# Refining a minibinder against a helix-turn-helix protein

The starting design is a 67-residue minibinder that lays two helices against its target, a helix-turn-helix domain-containing protein. All structures here are predicted, and each verdict on binding is computed from their interfaces rather than measured.

Target sequence: MTEGFTIQLPKVTEKKLLARYDTMVQKAIEKALEDKELYKPMVRMAGLCRFLDVSTTTIVKWQKAGMPHMVIDGVTLYDKRKVAQWLQQFER

Starting design: SLKEIIRRYFRRQIRALRRIARRRQGPERAQLLLVYLRRRLEKIMDKMLEIIEEEEEEEEEEEEEEN

Structure prediction before any mutation:
Amino acid sequence: MTEGFTIQLPKVTEKKLLARYDTMVQKAIEKALEDKELYKPMVRMAGLCRFLDVSTTTIVKWQKAGMPHMVIDGVTLYDKRKVAQWLQQFER
Amino acid sequence: SLKEIIRRYFRRQIRALRRIARRRQGPERAQLLLVYLRRRLEKIMDKMLEIIEEEEEEEEEEEEEEN
């Protein structure tokens, strides 16, 4: 249907939904900017899960698929910069 | 449709955030910020789409009653 000569404005309820969406987005951005650990490059599994908002099961899967990590004296560490770079190849 | 409007808002917000963050914080920090926020913002969008689907079902019922 290509009858797009009318700019469609949201209904009243749709305006409330869009306002709520914008508020939730702004809160998420504000929380991220106040997070002192957001830009720390090295994290352990729990920190990586929080950073990516995924489960440990997902991280284990991604490690098997080639996600970069380091093991130093039995401790697994992740460089968020390298992880972020690795993730970009799936966004194409 | 309203779903398309919400998806367009999501894409526009991601693009705007990337541009602003790259300009103010540099490309490395902007990338980290976007990786942190992308899934969180997507979840917010999904909630909105679910609400819209429920509203569309109610509108269909109202149209049938008017006929």

The binder's second helix makes most of the contacts. Its Leu32, Val35 and Tyr36 gather around target Phe51, its Arg39, Arg40 and Lys43 meet target Asp53, and its Leu41, Ile44 and Met48 follow the target helix bearing Tyr21 and Val25. The first helix reaches target Glu14, Tyr21 and Tyr39. This design is the initial running best.

## Design 1: L41K

Binder Leu41, in the second helix, rests against target Val25. L41K is predicted to weaken binding greatly and is discarded. No reliable pose emerges, probably because a charged side chain is costly to bury against a nonpolar surface.

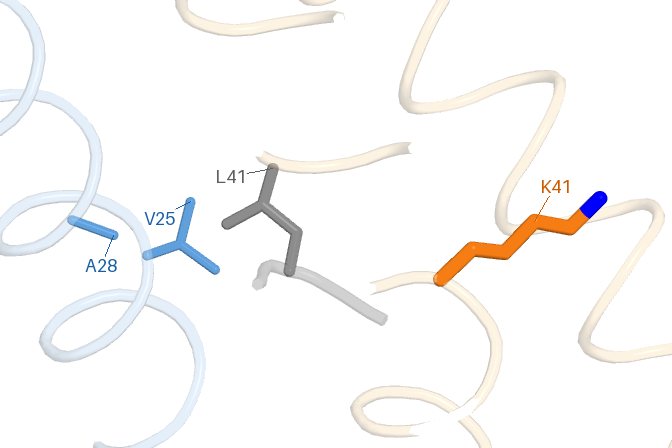
L41K overlaid on the earlier pose, with the old side chain gray, the new one orange, and target Val25 and Ala28 blue. Each close-up shows one of several predicted models, with close polar atoms joined by dashes; the text goes by what most predictions agree on, which may be fewer bonds.

## Design 2: V35G

Binder Val35, also in the second helix, touches target Phe51 and Ala84. Judged against the running best, the V35G variant's predicted hold is far looser. The binder cannot be placed with confidence. Glycine likely leaves a gap and destabilizes the helix, so valine stays.

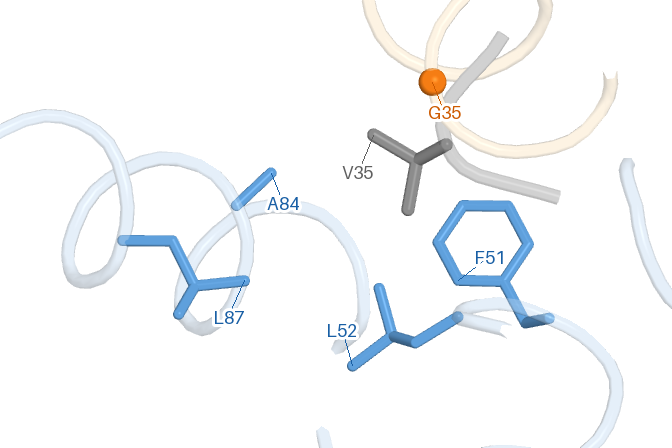
V35G beside target Phe51, Leu52, Ala84 and Leu87.

## Design 3: E59V

Late in the second helix, binder Glu59 forms a salt bridge with target Lys11. Modelling places E59V above the running best, and the mutation is carried forward. Valine makes no lasting contact with the target, so the contacts do not explain the gain.

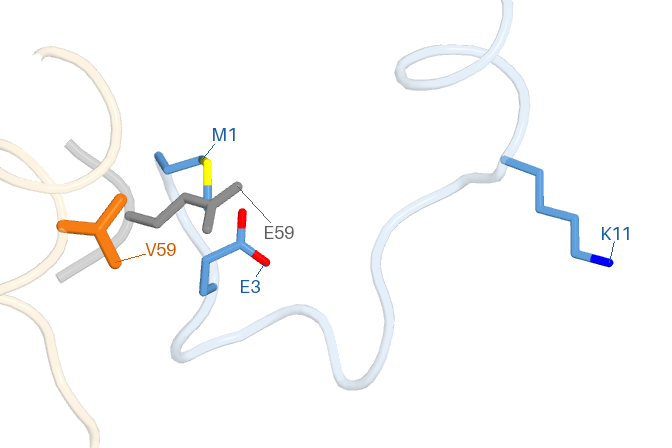
E59V with target Met1, Glu3 and Lys11.

## Design 4: Y9R

In the running best, Tyr9 of the binder's first helix lies against target Tyr21 and hydrogen-bonds to target Asp22. Y9R greatly strengthens predicted binding and is kept.

Arg9 forms a salt bridge with target Asp22 while contacting Leu18 and Tyr21. Binder Gln13 and Gln31 gain hydrogen bonds to target Tyr21 and Gln88, respectively, although binder Met45 leaves Tyr21. Arginine probably suits this site because its long stem covers nonpolar surface while its tip pairs with the acid.

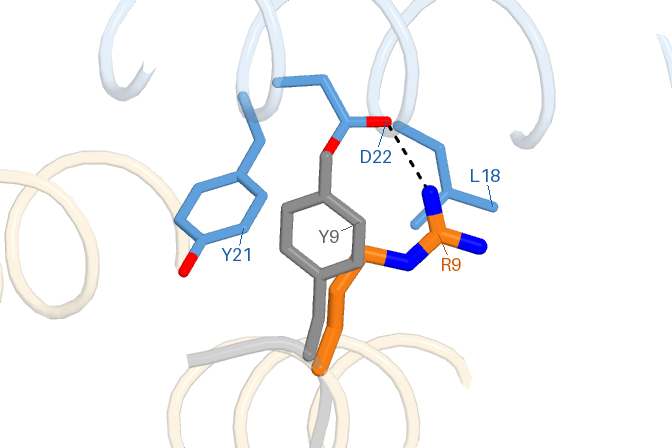
Y9R beside target Leu18, Tyr21 and Asp22.

## Design 5: L41F+I51F+E56D

Along the binder's second helix, Leu41 contacts target Val25, Ile51 grazes target Leu17 and Arg20, and Glu56 touches target Leu9. With L41F+I51F+E56D, the predicted hold is far looser than that of the running best, and none of the mutations is kept.

Phe51 settles against target Leu17 and Arg20, but Phe41 only brushes target Val25 and Ala28, and Asp56 has no stable partner. Among other shifts, binder Arg38 gains a salt bridge to target Glu91, while binder Gln31 loses its hydrogen bonds to the target. The ring may fit poorly at position 41, but no single mutation can be blamed.

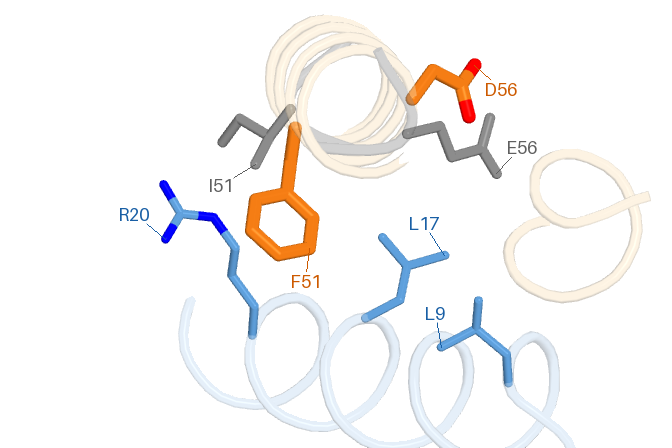
I51F and E56D with target Leu9, Leu17 and Arg20.

## Design 6: L17I+Q31L+M48H

Binder Leu17, in the first helix, scarcely reaches target Ile29. In the second, Gln31 hydrogen-bonds to target Gln88 and the Ala84 backbone, and Met48 contacts target Leu17, Arg20, Tyr21 and Met24. Prediction places L17I+Q31L+M48H above the running best, and all three are carried forward.

Ile17 now rests on target Ile29, Leu31 lies against target Ala84 and Gln88 without hydrogen bonds, and His48 keeps methionine's partners except Arg20. Binder Glu55 and Glu56 lose target Leu9. A closer nonpolar fit may explain the gain, though the credit belongs to the set.

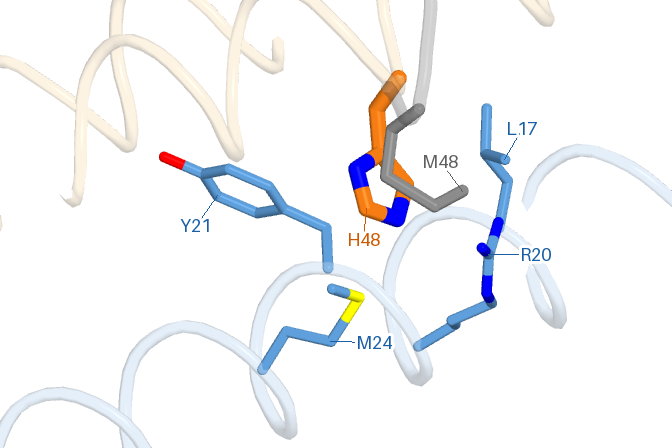
M48H among target Leu17, Arg20, Tyr21 and Met24.

## Design 7: R39F

Binder Arg39, in the second helix, lies against target Asp53 and hydrogen-bonds to its backbone. R39F is predicted to weaken binding and is dropped. Phe39 instead contacts target Leu52, Trp62 and Leu87. Binder Tyr36 and Lys43 gain hydrogen bonds, while binder Gln25 and Leu33 lose packing. The new contacts apparently cannot replace a positive hydrogen-bond donor beside the aspartate.

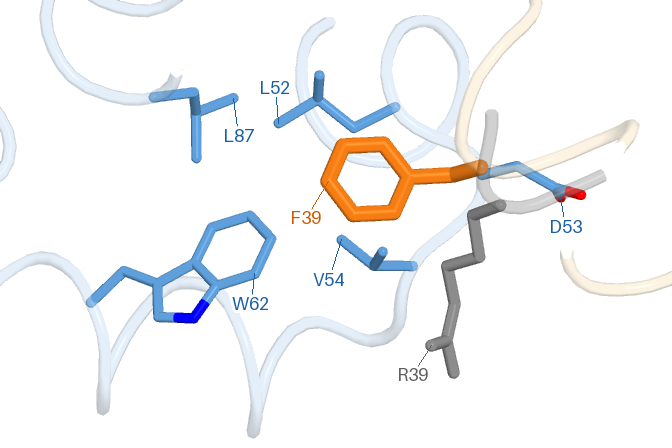
R39F with target Leu52, Asp53, Val54, Trp62 and Leu87.

## Design 8: E65P

Binder Glu65, near the C-terminus, has no lasting target contact. The E65P variant's predicted hold is about as firm as that of the running best, which stands. Proline finds no partner either. It usually disrupts helices, but probably has little to disturb this close to the end.

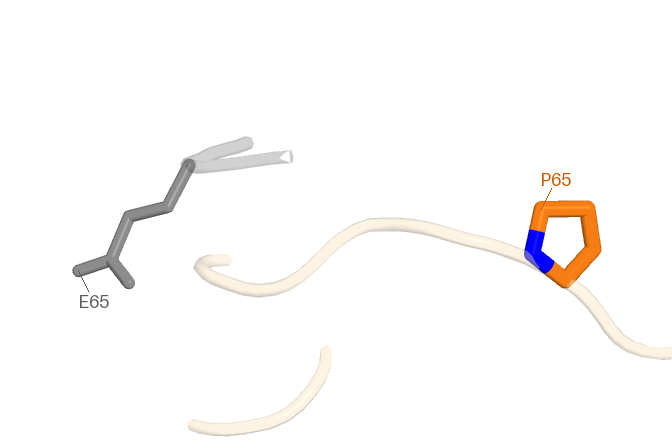
E65P with the earlier binder overlaid on the new pose and no target residue near enough to draw.

## Design 9: R39F+D46N+E65P

Of these second-helix residues, only binder Arg39 steadily engages the target, at Asp53. Modelling places R39F+D46N+E65P below the running best, and the set is discarded. Phe39 touches target Leu52 and Trp62, while Asn46 and Pro65 remain unengaged. R39F is the likeliest cause, since it lowers predicted binding alone, whereas E65P does not.

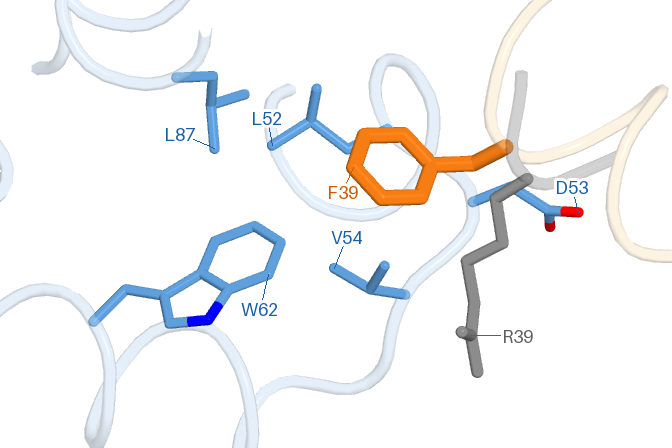
R39F in the combined variant, beside target Leu52, Asp53, Val54, Trp62 and Leu87.

## Design 10: L31F

Binder Leu31, early in the second helix, sits against target Ala84 and Gln88. L31F weakens predicted binding, so leucine stays. Phe31 keeps both partners and adds target Gln85, and binder Tyr36 gains a hydrogen bond to target Asp35. These contacts do not explain the decline, although the ring may be too bulky here.

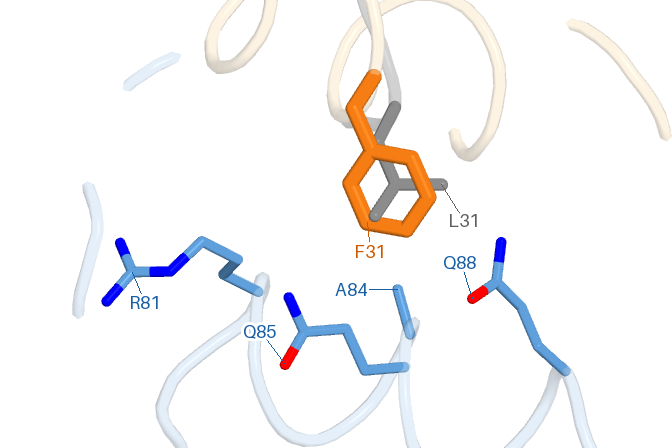
L31F beside target Arg81, Ala84, Gln85 and Gln88.

## Design 11: L32K

Binder Leu32 nestles among target Tyr39, Phe51, Lys80 and Arg81. Compared with the running best, the L32K variant has a far looser predicted hold and is rejected. Lys32 keeps all these partners but Tyr39. It likely pays for placing a positive charge in a partly nonpolar pocket already bordered by basic residues.

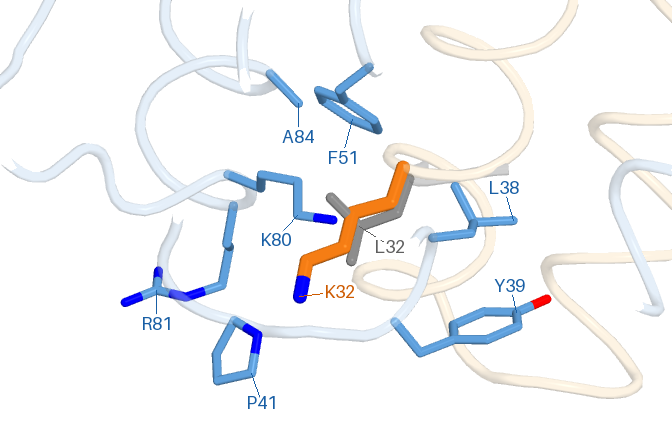
L32K among target residues including Tyr39, Phe51, Lys80 and Arg81.

## Design 12: R29T

Near the start of the second helix, binder Arg29 lies against target Tyr39. Prediction puts R29T far below the running best, so arginine stays. Thr29 still touches the tyrosine, but binder Gln25 loses its hydrogen bond and packing there, and binder Gln13 loses its bond to target Asp22. The long arginine may help seat the binder, and threonine is also less favorable in a helix.

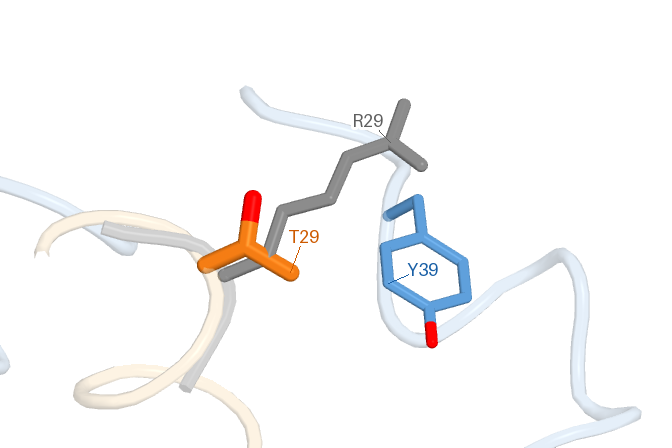
R29T beside target Tyr39.

## Design 13: L2R

Binder Leu2, at the start of the first helix, contacts target Glu14, Leu17 and Leu18. L2R leaves predicted binding about the same and is not adopted. Arg2 only skims target Leu17, but binder Arg9, Gln13 and Ile20 pick up target Val12, Leu9 and Ile7, respectively, which may offset the loss.

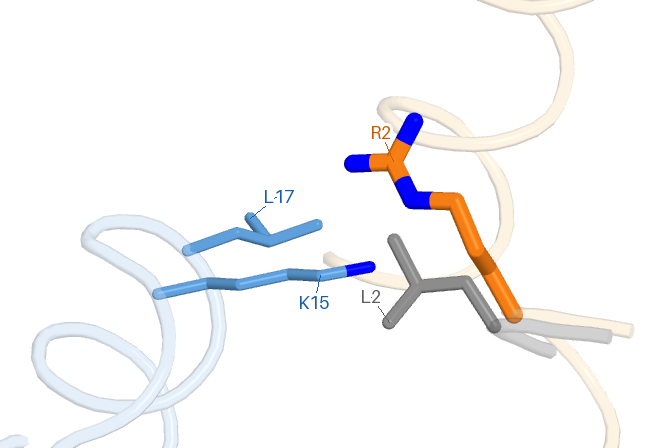
L2R near target Lys15 and Leu17, with the earlier binder overlaid on the new pose.

## Design 14: E28L

Binder Glu28, early in the second helix, forms a salt bridge with target Arg81. The E28L variant's predicted hold is looser than that of the running best, so glutamate stays. Leu28 has no stable target contact. Binder Glu56 and Glu60 now reach target Ile7, but the lost charge pair probably matters more.

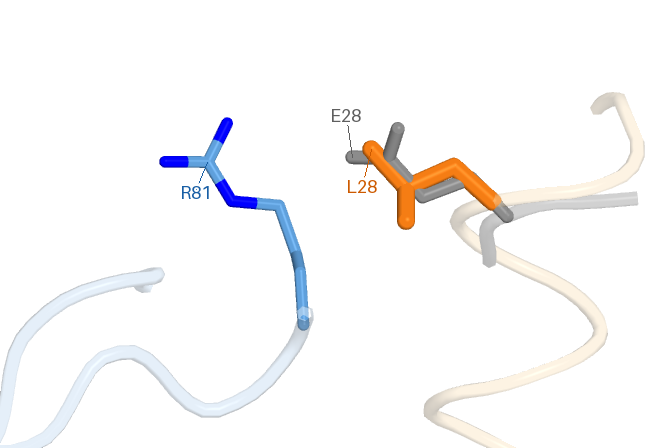
E28L beside target Arg81.

## Design 15: F10E

Binder Phe10, in the first helix, makes only glancing contact with target Tyr21. Modelling places F10E far below the running best, and it is dropped. No dependable pose is found. So light a contact hardly explains the loss; the ring may instead support the binder's own fold.

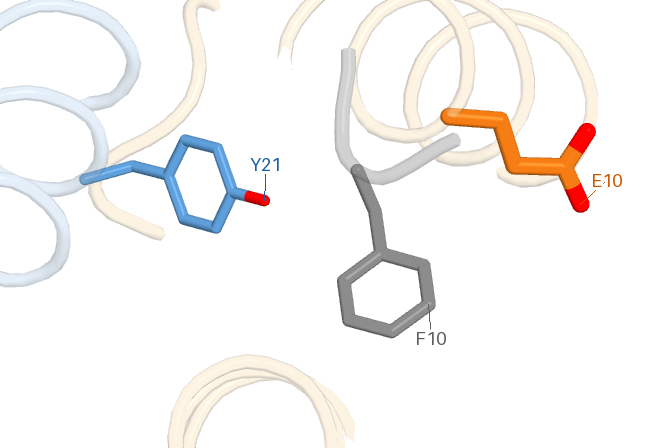
F10E overlaid on the earlier pose, near target Tyr21.

## Design 16: L32I

Binder Leu32 occupies the pocket formed by target Tyr39, Phe51, Lys80 and Arg81. L32I leaves predicted binding essentially unchanged, and the running best stands. Ile32 keeps those partners and adds target Leu38. Taken with L32K, this suggests that nonpolar character matters more here than the position of the branch.

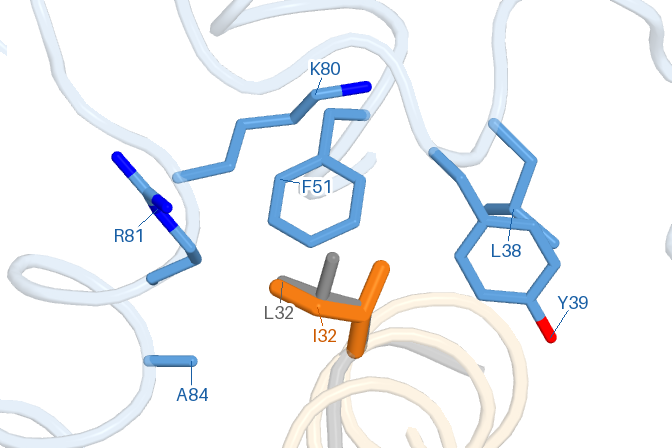
L32I among target Leu38, Tyr39, Phe51, Lys80, Arg81 and Ala84.

## The overall best design

Design 6 is the overall best. It carries Y9R+L17I+Q31L+M48H+E59V, has a confidently modelled interface, and is predicted to bind far better than the starting design.

Final sequence: SLKEIIRRRFRRQIRAIRRIARRRQGPERALLLLVYLRRRLEKIMDKHLEIIEEEEEEVEEEEEEEN

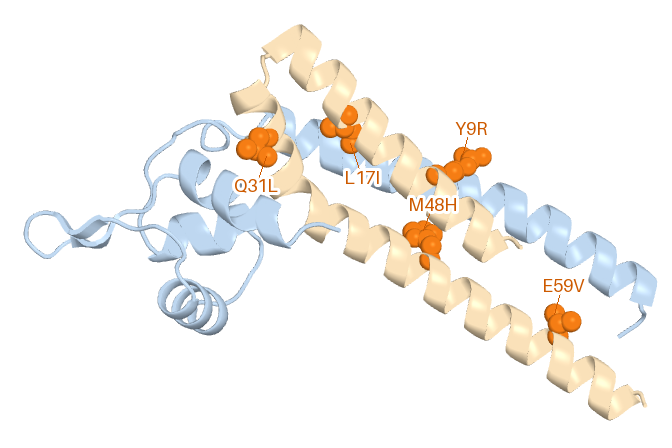
The whole final complex, with the target pale blue, the binder pale orange, and side chains that differ from the start as orange spheres.

## What this target wants from a binder

The predictions favor a largely nonpolar face on the second helix. Binder Leu32 (or isoleucine), Val35 and Tyr36 surround target Phe51, while binder Leu37, Leu41 and Ile44 follow the target helix from Ala32 back to Tyr21. Binder Ile17, Leu31 and His48 are favored as a group, and Val59 is favored without an evident contact.

Around this face, they favor matched charges: binder Arg9 with target Asp22, binder Glu28 with target Arg81, and binder Arg39 near target Asp53, where the untested binder Arg40 and Lys43 also sit. They also favor keeping binder Arg29 against target Tyr39 and retaining binder Phe10. Binder positions 2 and 65 tolerate the mutations tried.

The predictions argue against lysine at binder positions 32 and 41, glutamate at 10, glycine at 35, threonine at 29 and leucine at 28. They also disfavor phenylalanine at 31 and 39, where reaching more of the target still gives weaker predicted binding.